Q: What does a binder meet on this target?

A: The standout is a phenylalanine on a strand, its ring within reach of a binder, with valines close by and charged arginines and aspartate around them. The target is the C-terminal domain of beta-galactosidase from Pediococcus pentosaceus. Structures and shifts in binding alike are computed here, not measured.

Target sequence: MDKYSLRDSQIPFENTDAHLSVQVRQDERQKYYFITNYTDNKQIALFKDSYTEMLSGNSLNGSTTLEPYQVIVATKD

Starting nanobody: EVQLVESGGGLVQAGESLRLSCAASGSTSRFTYMGWYRQPPGKQREGVAAIIIGDYALYAESVKGRFAISKANAKNTVYLQMNSLRPEDTAVYYCKVKHRGIYYWGQGTQVTVSS

Structure prediction before any mutation:
Amino acid sequence: MDKYSLRDSQIPFENTDAHLSVQVRQDERQKYYFITNYTDNKQIALFKDSYTEMLSGNSLNGSTTLEPYQVIVATKD
Amino acid sequence: EVQLVESGGGLVQAGESLRLSCAASGSTSRFTYMGWYRQPPGKQREGVAAIIIGDYALYAESVKGRFAISKANAKNTVYLQMNSLRPEDTAVYYCKVKHRGIYYWGQGTQVTVSS
């Protein structure tokens, strides 16, 4: 097994060729998905499932635009 | 069990500042979430600012650049520095923390900003 590959279950969006980085952090039982647009162009995340953006409470369940250098922190529903 | 007590609310003029405090009973080294929410009159409660795991700070767009969240681990206290206050910041402000997977809320403190 390649220990350095992200597992599909840890990538919250289906368009993995987007210029978005994902870091997964976890407390007791909840994963936090830190999704970063590291470019100076808008990027689109096509979420696989239903997620909720931290703090705002906005639903992330489909096409979501990230502004340049935007970070979204999400939890899976 | 975690108990939270907010303080620092009050009546101020637009453009002034307030600092909210939330004292928690328990270990702050075990809080993976510490944040502030507010409920404006007649509206739903909304998130304002939070410190999450890795000490990452989040802010609502409406308060970015004006509000600052911080914590004092030795005092089990989270703070919200609110600068350049506006009438639309008028709300009951609630502190929220997560301890061992459970969220706890404070009783709320009123902030009223007059024009």

Q: How does the starting nanobody sit on that surface?

A: The phenylalanine is the target's Phe34. Two CDR2 residues of the binder, Ile52 and Tyr56, pack against it and against the target's Val73. Also in CDR2, Ile53 lies on the target's Arg25, Gln26 and Tyr32, while Leu58 covers Leu55 and Val73. From CDR1, Thr32 hydrogen-bonds to the target's Asp27 and Tyr33 rests on Met54. From CDR3, Lys98 forms a salt bridge with Asp27 and a hydrogen bond to Gln30. Numbering simply counts along each chain, not by an antibody scheme. This design is the first incumbent.

Mutant 1: CDR2 and CDR3

Q: What follows from the substitutions Ile53Val, Tyr56Asn, Lys98Tyr and Arg100Lys? The old Ile53 and Tyr56 supply nonpolar and aromatic contact, Lys98 pairs with the target's Asp27, and Arg100 grazes Glu28.

A: The mutant is expected to be a much weaker binder, so the incumbent stays. The model finds no reliable placement for it, and therefore no new contacts can be read. Asn56 probably suits the greasy ground near Phe34 poorly, but four substitutions arrive together and none can be singled out.

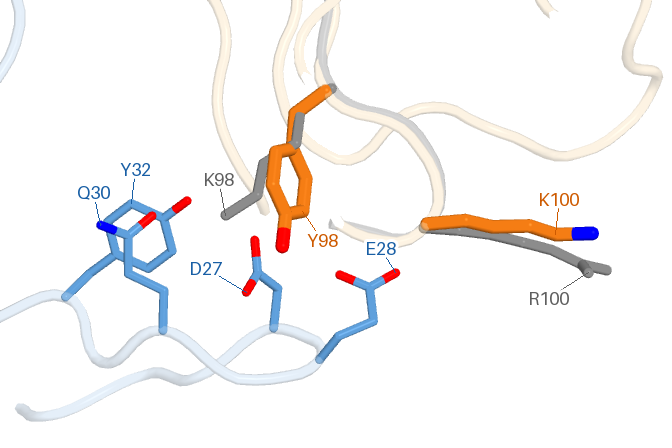
Lys98Tyr and Arg100Lys laid onto the earlier design's pose, with old side chains gray, new ones orange, and the target's Asp27, Glu28, Gln30 and Tyr32 blue. In every panel, a dashed line is a polar contact in that particular model; a bond that most other predictions lack is treated as absent in the text.

Mutant 2: Ile52 and its neighbors

Q: How does the design respond to Ile52Leu and Tyr59Trp in CDR2, with Arg100Asn and Gly101Ser in CDR3? Ile52 packs on the target's Phe34 and Val73; Tyr59 lightly touches Leu55, and the two CDR3 residues brush Glu28.

A: A plain predicted loss, and the incumbent is kept. Leu52 still meets Val73 but no longer Phe34, and the unchanged Lys98 gives up its hydrogen bond to Gln30. The other new side chains make only slight contacts. Reduced nonpolar contact with Phe34 may contribute, though the substitutions are not separated.

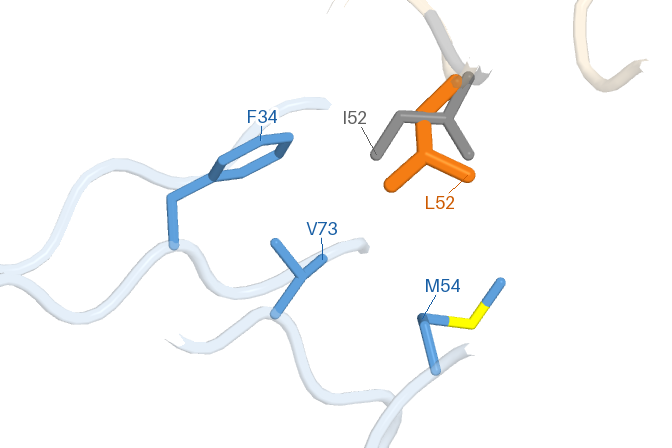
Ile52Leu beside the target's Phe34, Met54 and Val73.

Mutant 3: CDR1 and CDR2

Q: What do Thr32Lys, Ile53Leu, Ala57Thr and Leu58Gln do together? Thr32 hydrogen-bonds to the target's Asp27, Ile53 packs on Arg25, Gln26 and Tyr32, Leu58 covers Leu55 and Val73, and Ala57 has no steady contact.

A: The mutant is superior by the score and becomes the incumbent, carrying all four substitutions. Lys32 still packs on Asp27, without the hydrogen bond. Leu53 now reaches Phe34 as well as Arg25 and Tyr32, and Gln58 hydrogen-bonds to the backbone of Val71. Elsewhere, Ile52 trades Phe34 for Tyr32, and the backbone of Arg100 bonds to Arg29. Leucine's nonpolar contact with Phe34 is a plausible benefit, not an isolated one.

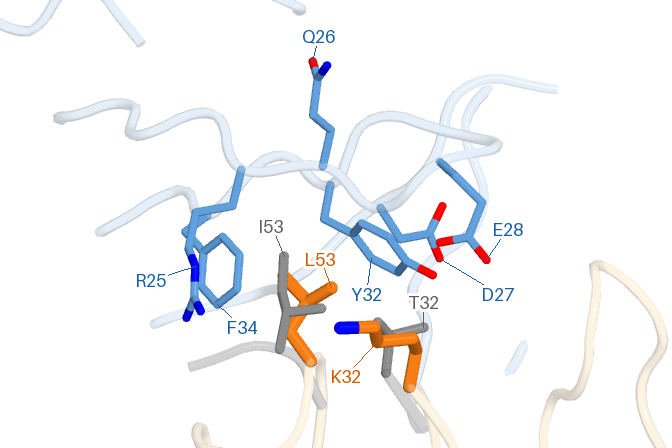
Thr32Lys and Ile53Leu near the target's Arg25, Gln26, Asp27, Glu28, Tyr32 and Phe34.

Mutant 4: the middle of CDR2

Q: Can CDR2 take Leu53Lys, Asp55Ser and Tyr56Phe? Leu53 packs on the target's Arg25, Tyr32 and Phe34, Asp55 holds a salt bridge with Arg25, and Tyr56 lies on Phe34 and Val73.

A: The set is predicted to be severely damaging, and the incumbent remains. No dependable pose emerges, so the replacements' contacts are unknown. A likely factor is charge: Lys53 brings a positive group toward Arg25 just as Asp55, its acidic partner, disappears. The share owed to Tyr56Phe is unclear.

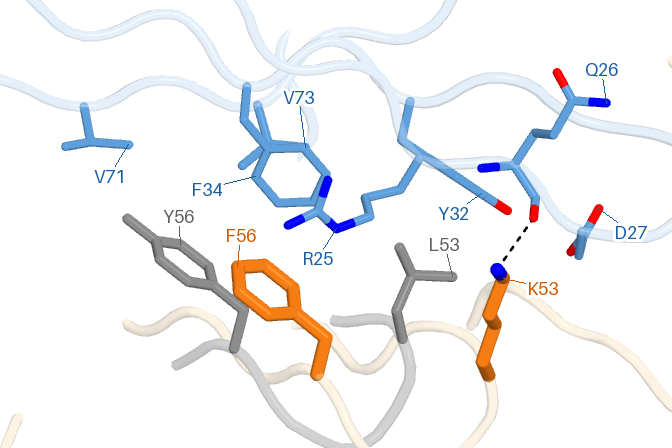
Leu53Lys and Tyr56Phe among the target's Arg25, Gln26, Asp27, Tyr32, Phe34, Val71 and Val73.

Mutant 5: three loops at once

Q: What is the effect of Lys32Thr, Ile52Val, Gln58Leu and Lys98Leu? Lys32 packs on the target's Asp27, Ile52 on Tyr32 and Val73, Gln58 bonds to the backbone of Val71, and Lys98 engages Asp27, Gln30 and Tyr32 through polar contacts.

A: Predicted binding is essentially unchanged, and the incumbent is retained. Thr32 hydrogen-bonds to Asp27 and Tyr32, Val52 keeps Tyr32 but drops Val73, Leu58 returns to Leu55 and Val73, and Leu98 only skims Gln30 and Tyr32. Polar losses and nonpolar gains may roughly cancel, which would hide the individual effects.

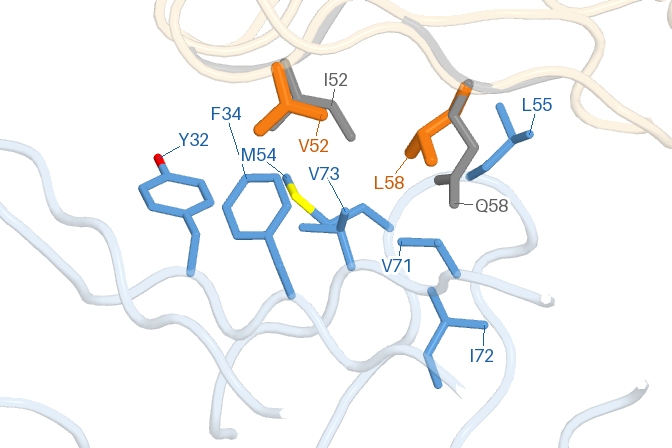
Ile52Val and Gln58Leu near the target's Tyr32, Phe34, Met54, Leu55, Val71, Ile72 and Val73.

Mutant 6: position 30

Q: Does the single substitution Arg30Gly in CDR1 matter? The arginine has no steady contact with the target.

A: It is predicted to be tolerated, with binding about level, and the incumbent is not replaced. Gly30 makes no steady contact either. Since the side chain sits away from the interface, its charge and size probably count for little here.

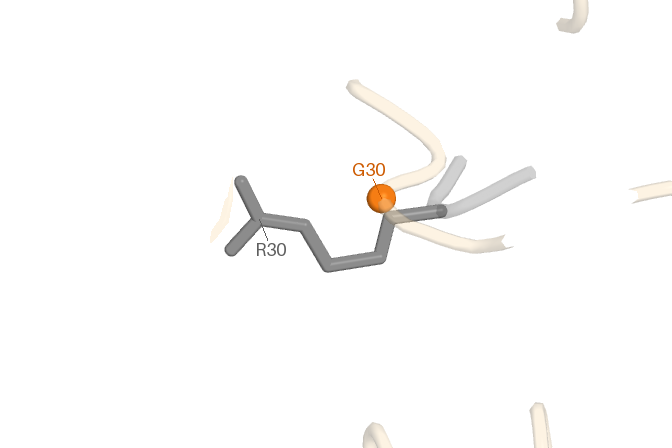
Arg30Gly, with no target residue close enough to be drawn.

Mutant 7: positions 28, 32 and 99

Q: How do Thr28Ile and Lys32Ala in CDR1 combine with His99Asn in CDR3? Only Lys32 has a steady contact, packing on the target's Asp27.

A: A clear predicted gain makes this mutant the incumbent, with all three substitutions carried forward. Ala32 merely grazes Asp27 and Tyr32, while Ile28 and Asn99 touch nothing steadily. Ile52 also leaves Tyr32, and Lys98 loses its salt bridge with Asp27. The contacts do not explain the improvement; they suggest only that the lost ones are not essential.

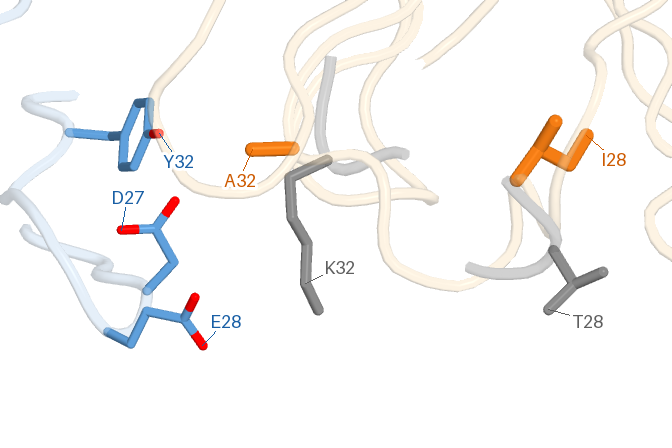
Thr28Ile and Lys32Ala near the target's Asp27, Glu28 and Tyr32.

Mutant 8: two serines and a glutamate

Q: What if Leu53Ser and Tyr56Ser shorten CDR2 side chains while Gly101Glu adds an acid in CDR3? Leu53 covers the target's Arg25, Tyr32 and Phe34; Tyr56 packs on Phe34, Val71 and Val73; Gly101 skims Arg29.

A: By the score the mutant is far inferior, leaving the incumbent in place. Its binding arrangement cannot be modelled with confidence. Small, polar serines probably replace the lost nonpolar and aromatic surface poorly, although the glutamate's part cannot be separated out.

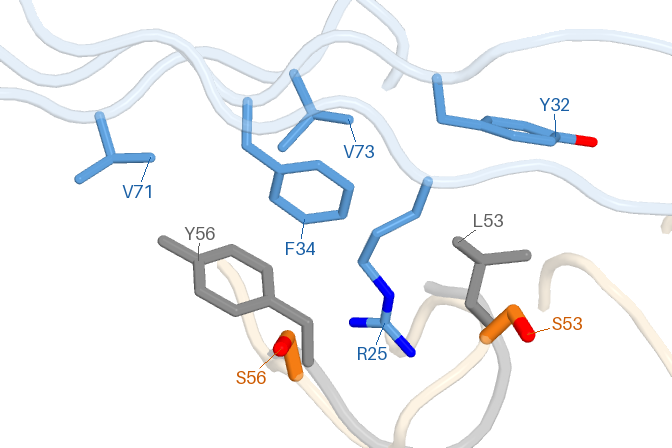
Leu53Ser and Tyr56Ser laid onto the earlier design's pose, near the target's Arg25, Tyr32, Phe34, Val71 and Val73.

Mutant 9: position 58 alone

Q: What does Gln58Tyr do by itself? The glutamine, in CDR2, hydrogen-bonds to the backbone of the target's Val71.

A: This one substitution brings a large predicted loss, so Gln58 stays in the incumbent. Yet Tyr58 gains a hydrogen bond to Glu53 and packs on Glu53, Leu55 and Val73. Meanwhile the binder's Tyr37 loses hydrogen bonds to the backbone of Met54 and Leu55, and Leu53 slips off Phe34. The bulkier ring may disturb its neighbors, costing more than its own contacts return.

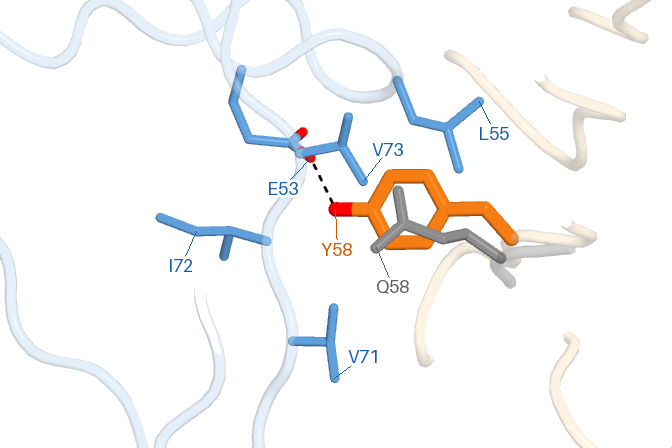
Gln58Tyr near the target's Glu53, Leu55, Val71, Ile72 and Val73.

Mutant 10: CDR1 and CDR3

Q: How do Ala32Glu, Tyr33His, Arg100Tyr and Tyr103Asn fare together? Ala32 grazes the target's Asp27 and Tyr32, Tyr33 packs on Met54, the backbone of Arg100 bonds to Arg29, and Tyr103 lightly touches Met54.

A: The mutant is expected to be a far weaker binder, and the incumbent holds. Glu32 places a negative charge close to Asp27, and that repulsion is a probable contributor. His33 still packs on Met54 and bonds to its backbone, Tyr100 packs on Arg29, and Asn103 has no steady contact. Tyr37 and Lys98 each lose a hydrogen bond. The blame remains shared.

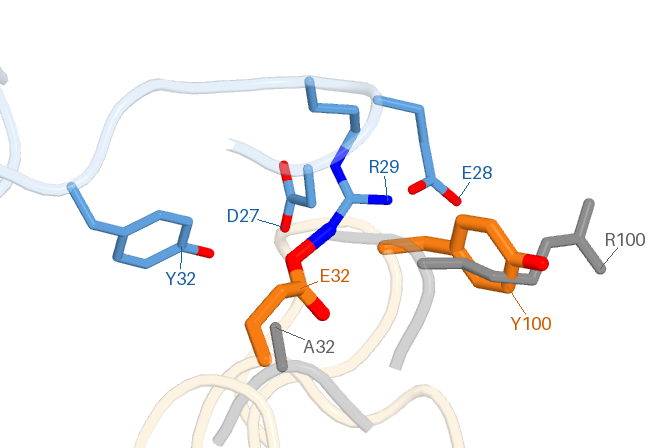
Ala32Glu and Arg100Tyr near the target's Asp27, Glu28, Arg29 and Tyr32.

Mutant 11: conservative changes in CDR2

Q: Are Leu53Thr, Asp55Glu, Tyr56Phe and Tyr59Phe close enough to the originals? Leu53 packs on the target's Arg25, Tyr32 and Phe34, Asp55 pairs with Arg25, Tyr56 lies on Phe34, Val71 and Val73, and Tyr59 grazes Leu55.

A: Predicted binding is sharply reduced, and none of the four is adopted. Nevertheless, Glu55 keeps the salt bridge, Phe56 keeps all three packing partners, and Phe59 still brushes Leu55. Thr53 loses Phe34, perhaps because it is smaller and more polar. That alone hardly accounts for so large a drop.

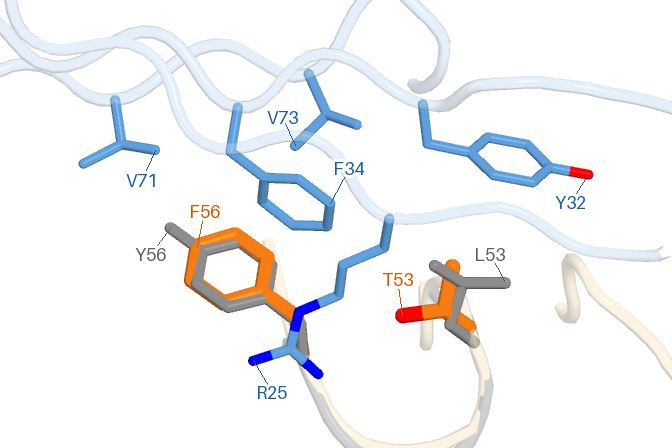
Leu53Thr and Tyr56Phe near the target's Arg25, Tyr32, Phe34, Val71 and Val73.

Mutant 12: charge and small side chains

Q: What happens with Tyr33Asp in CDR1, Leu53Lys and Tyr56Ala in CDR2, and Gly101Ala in CDR3? Tyr33 rests on the target's Met54, Leu53 on Arg25, Tyr32 and Phe34, and Tyr56 on Phe34, Val71 and Val73; Gly101 barely meets Arg29.

A: The combination is predicted to be highly damaging; the incumbent survives. The modelled complex is too uncertain to assign contacts. Charged groups at 33 and 53 and a tiny one at 56 would plausibly forfeit nonpolar packing, but the individual costs are unknown.

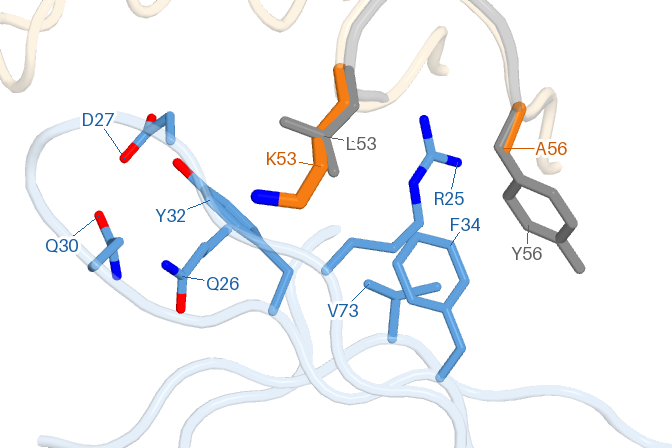
Leu53Lys and Tyr56Ala laid onto the earlier design's pose, near the target's Arg25, Gln26, Asp27, Gln30, Tyr32, Phe34 and Val73.

Mutant 13: an arginine at position 33

Q: How does the nanobody fare with Ala32Thr, Tyr33Arg, Ile52Val and Tyr103Trp? Ala32 grazes the target's Asp27 and Tyr32, Tyr33 packs on Met54, Ile52 on Met54 and Val73, and Tyr103 lightly on Met54.

A: Another large predicted loss, with no change of incumbent. The model cannot place this mutant securely. Swapping an aromatic ring for a charged chain beside Met54 is a likely liability, though three other substitutions accompany it.

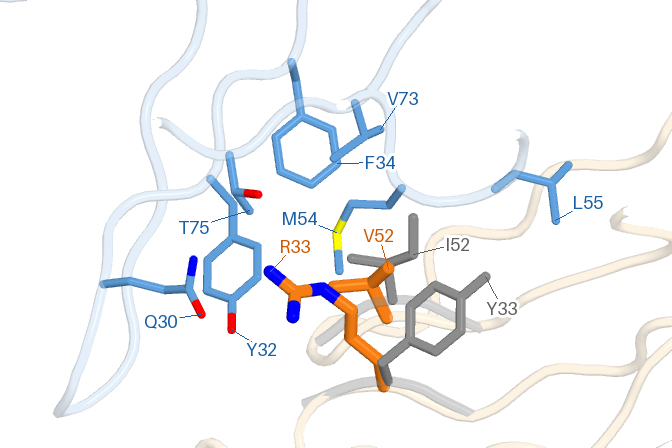
Tyr33Arg and Ile52Val laid onto the earlier design's pose, near the target's Gln30, Tyr32, Phe34, Met54, Leu55, Val73 and Thr75.

Mutant 14: one substitution in each loop

Q: What is the result of Tyr33Arg, Asp55Arg and Gly101Leu? Tyr33 packs on the target's Met54, Asp55 forms a salt bridge with Arg25, and Gly101 just touches Arg29.

A: The score puts this mutant far below the incumbent, which is unchanged. Again there is no trustworthy pose. Asp55Arg turns an attraction to Arg25 into a probable repulsion, but the other two substitutions may also contribute.

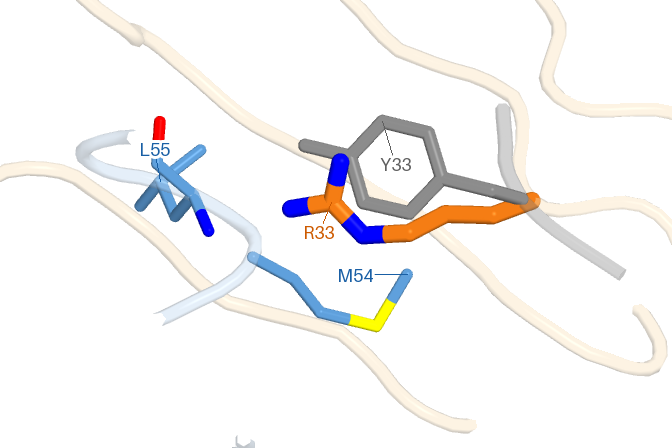
Tyr33Arg laid onto the earlier design's pose, near the target's Met54 and Leu55.

Mutant 15: positions 33, 53 and 100

Q: Can Tyr33Val, Leu53Gln and Arg100Tyr stand in for the originals? Tyr33 packs on the target's Met54, Leu53 on Arg25, Tyr32 and Phe34, and the backbone of Arg100 bonds to Arg29.

A: The mutant is expected to bind much more weakly, so the incumbent carries on. Val33 packs on Tyr32 and Met54, Gln53 keeps Arg25 and Tyr32 but not Phe34, and Tyr100 packs on Arg29. Lys98 loses its bond to Gln30, while the binder's Phe31 gains contact with Asp27 and Tyr37 shifts to Ser56 and Gly57. Polar Gln53 is probably a poorer match for Phe34, but the effects are mixed.

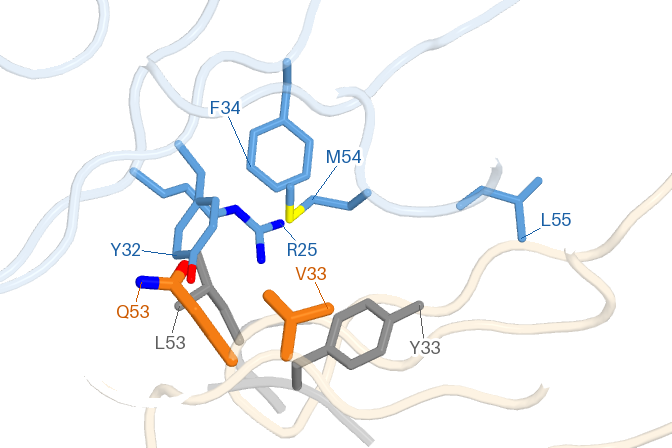
Tyr33Val and Leu53Gln near the target's Arg25, Tyr32, Phe34, Met54 and Leu55.

Mutant 16: position 98 alone

Q: What does Lys98Leu do in CDR3 when nothing else changes? In this incumbent, the lysine's remaining contact is a hydrogen bond to the target's Gln30.

A: The substitution is predicted to be advantageous, and Leu98 joins the incumbent. It touches Gln30, Tyr32 and Met54 only lightly. A nonpolar side chain may suit the space beside Tyr32 and Met54 better than a charged one, though such faint contacts leave the reason uncertain.

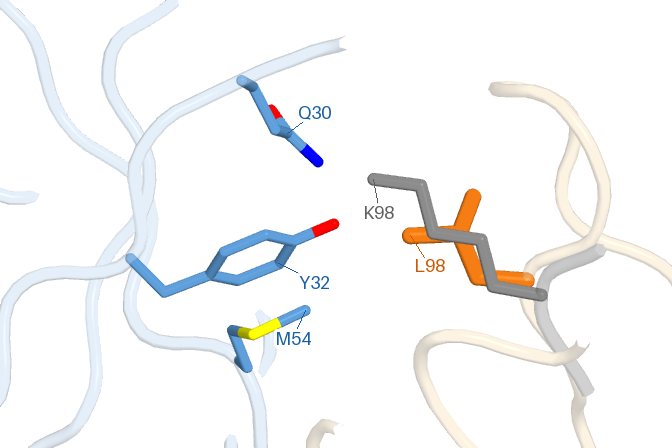
Lys98Leu near the target's Gln30, Tyr32 and Met54.

Mutant 17: CDR2 with position 101

Q: How do Tyr56Phe, Gln58Met and Gly101Asp act together? Tyr56 packs on the target's Phe34 and Val73, Gln58 packs on Leu55 and bonds to the backbone of Val71, and Gly101 grazes Arg29.

A: The mutant is inferior by the score, and the incumbent stands. Phe56 packs well, Met58 covers Leu55, Ile72 and Val73, and Asp101 gains a salt bridge with Arg29. However, the hydrogen bond from Gln58 is gone, as are those from Tyr33 and Tyr37 to the backbone of Met54. Those polar losses may outweigh the new contacts.

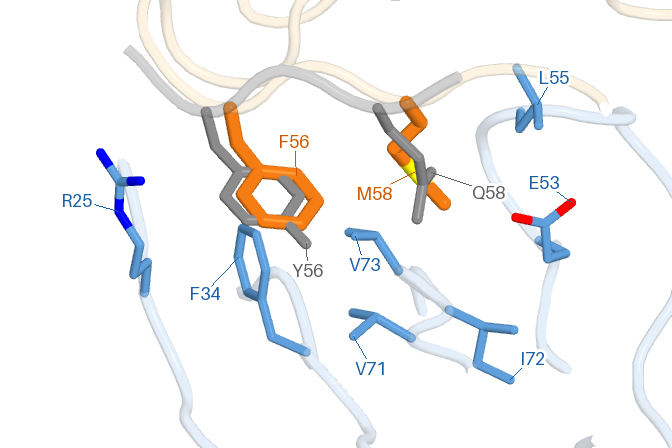
Tyr56Phe and Gln58Met near the target's Arg25, Phe34, Glu53, Leu55, Val71, Ile72 and Val73.

The overall best

Q: Which design finishes ahead?

A: The incumbent from mutant 16 is the overall best, with a large predicted gain over the start and a confidently modelled interface. It carries Thr28Ile, Thr32Ala, Ile53Leu, Ala57Thr, Leu58Gln, Lys98Leu and His99Asn.

Final nanobody: EVQLVESGGGLVQAGESLRLSCAASGSISRFAYMGWYRQPPGKQREGVAAIILGDYTQYAESVKGRFAISKANAKNTVYLQMNSLRPEDTAVYYCKVLNRGIYYWGQGTQVTVSS

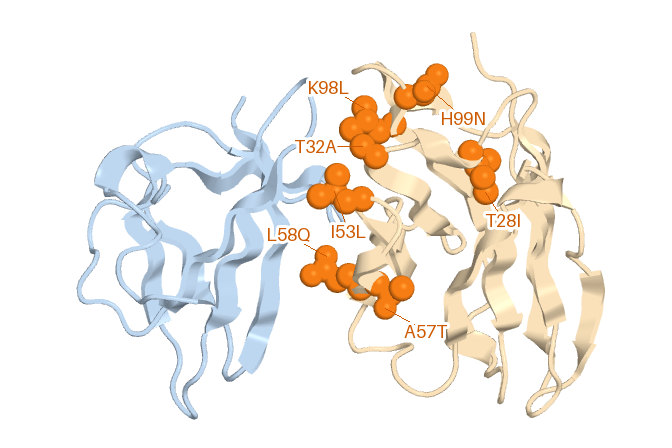
The whole final complex, with the target pale blue, the binder pale orange, and side chains that differ from the start shown as orange spheres.

What this target wants

Q: What do the predictions favor in a binder for this site?

A: They favor a nonpolar and aromatic core in CDR2. Leu53 covers the target's Phe34, Tyr32 and Arg25; lysine, serine, threonine and glutamine there all appear in much weaker mutants, always in company. Tyr56 packs on Phe34 and Val73, and small or polar replacements look unpromising. Phenylalanine keeps that packing, so its own cost is unresolved. Ile52 supports Val73, with valine sometimes tolerated.

Around that core, polar groups need precise partners. Asp55 pairs with Arg25, and reversing its charge looks risky. Gln58 bonds to the backbone of Val71; leucine may serve too, but tyrosine is clearly disfavored, since it was tested alone. Tyr33 and the framework's Tyr37 secure the Met54 and Leu55 edge, and every replacement of Tyr33 falls in a far weaker mutant.

Elsewhere, small Ala32 suits the area near Asp27, where an added acid is best avoided. Leu98 is favored over lysine in the final setting. Gly101 is best left alone, as even a new salt bridge there accompanies a loss. Position 30 appears free to vary. The broader lesson is that an extra contact helps only if its neighbors keep theirs.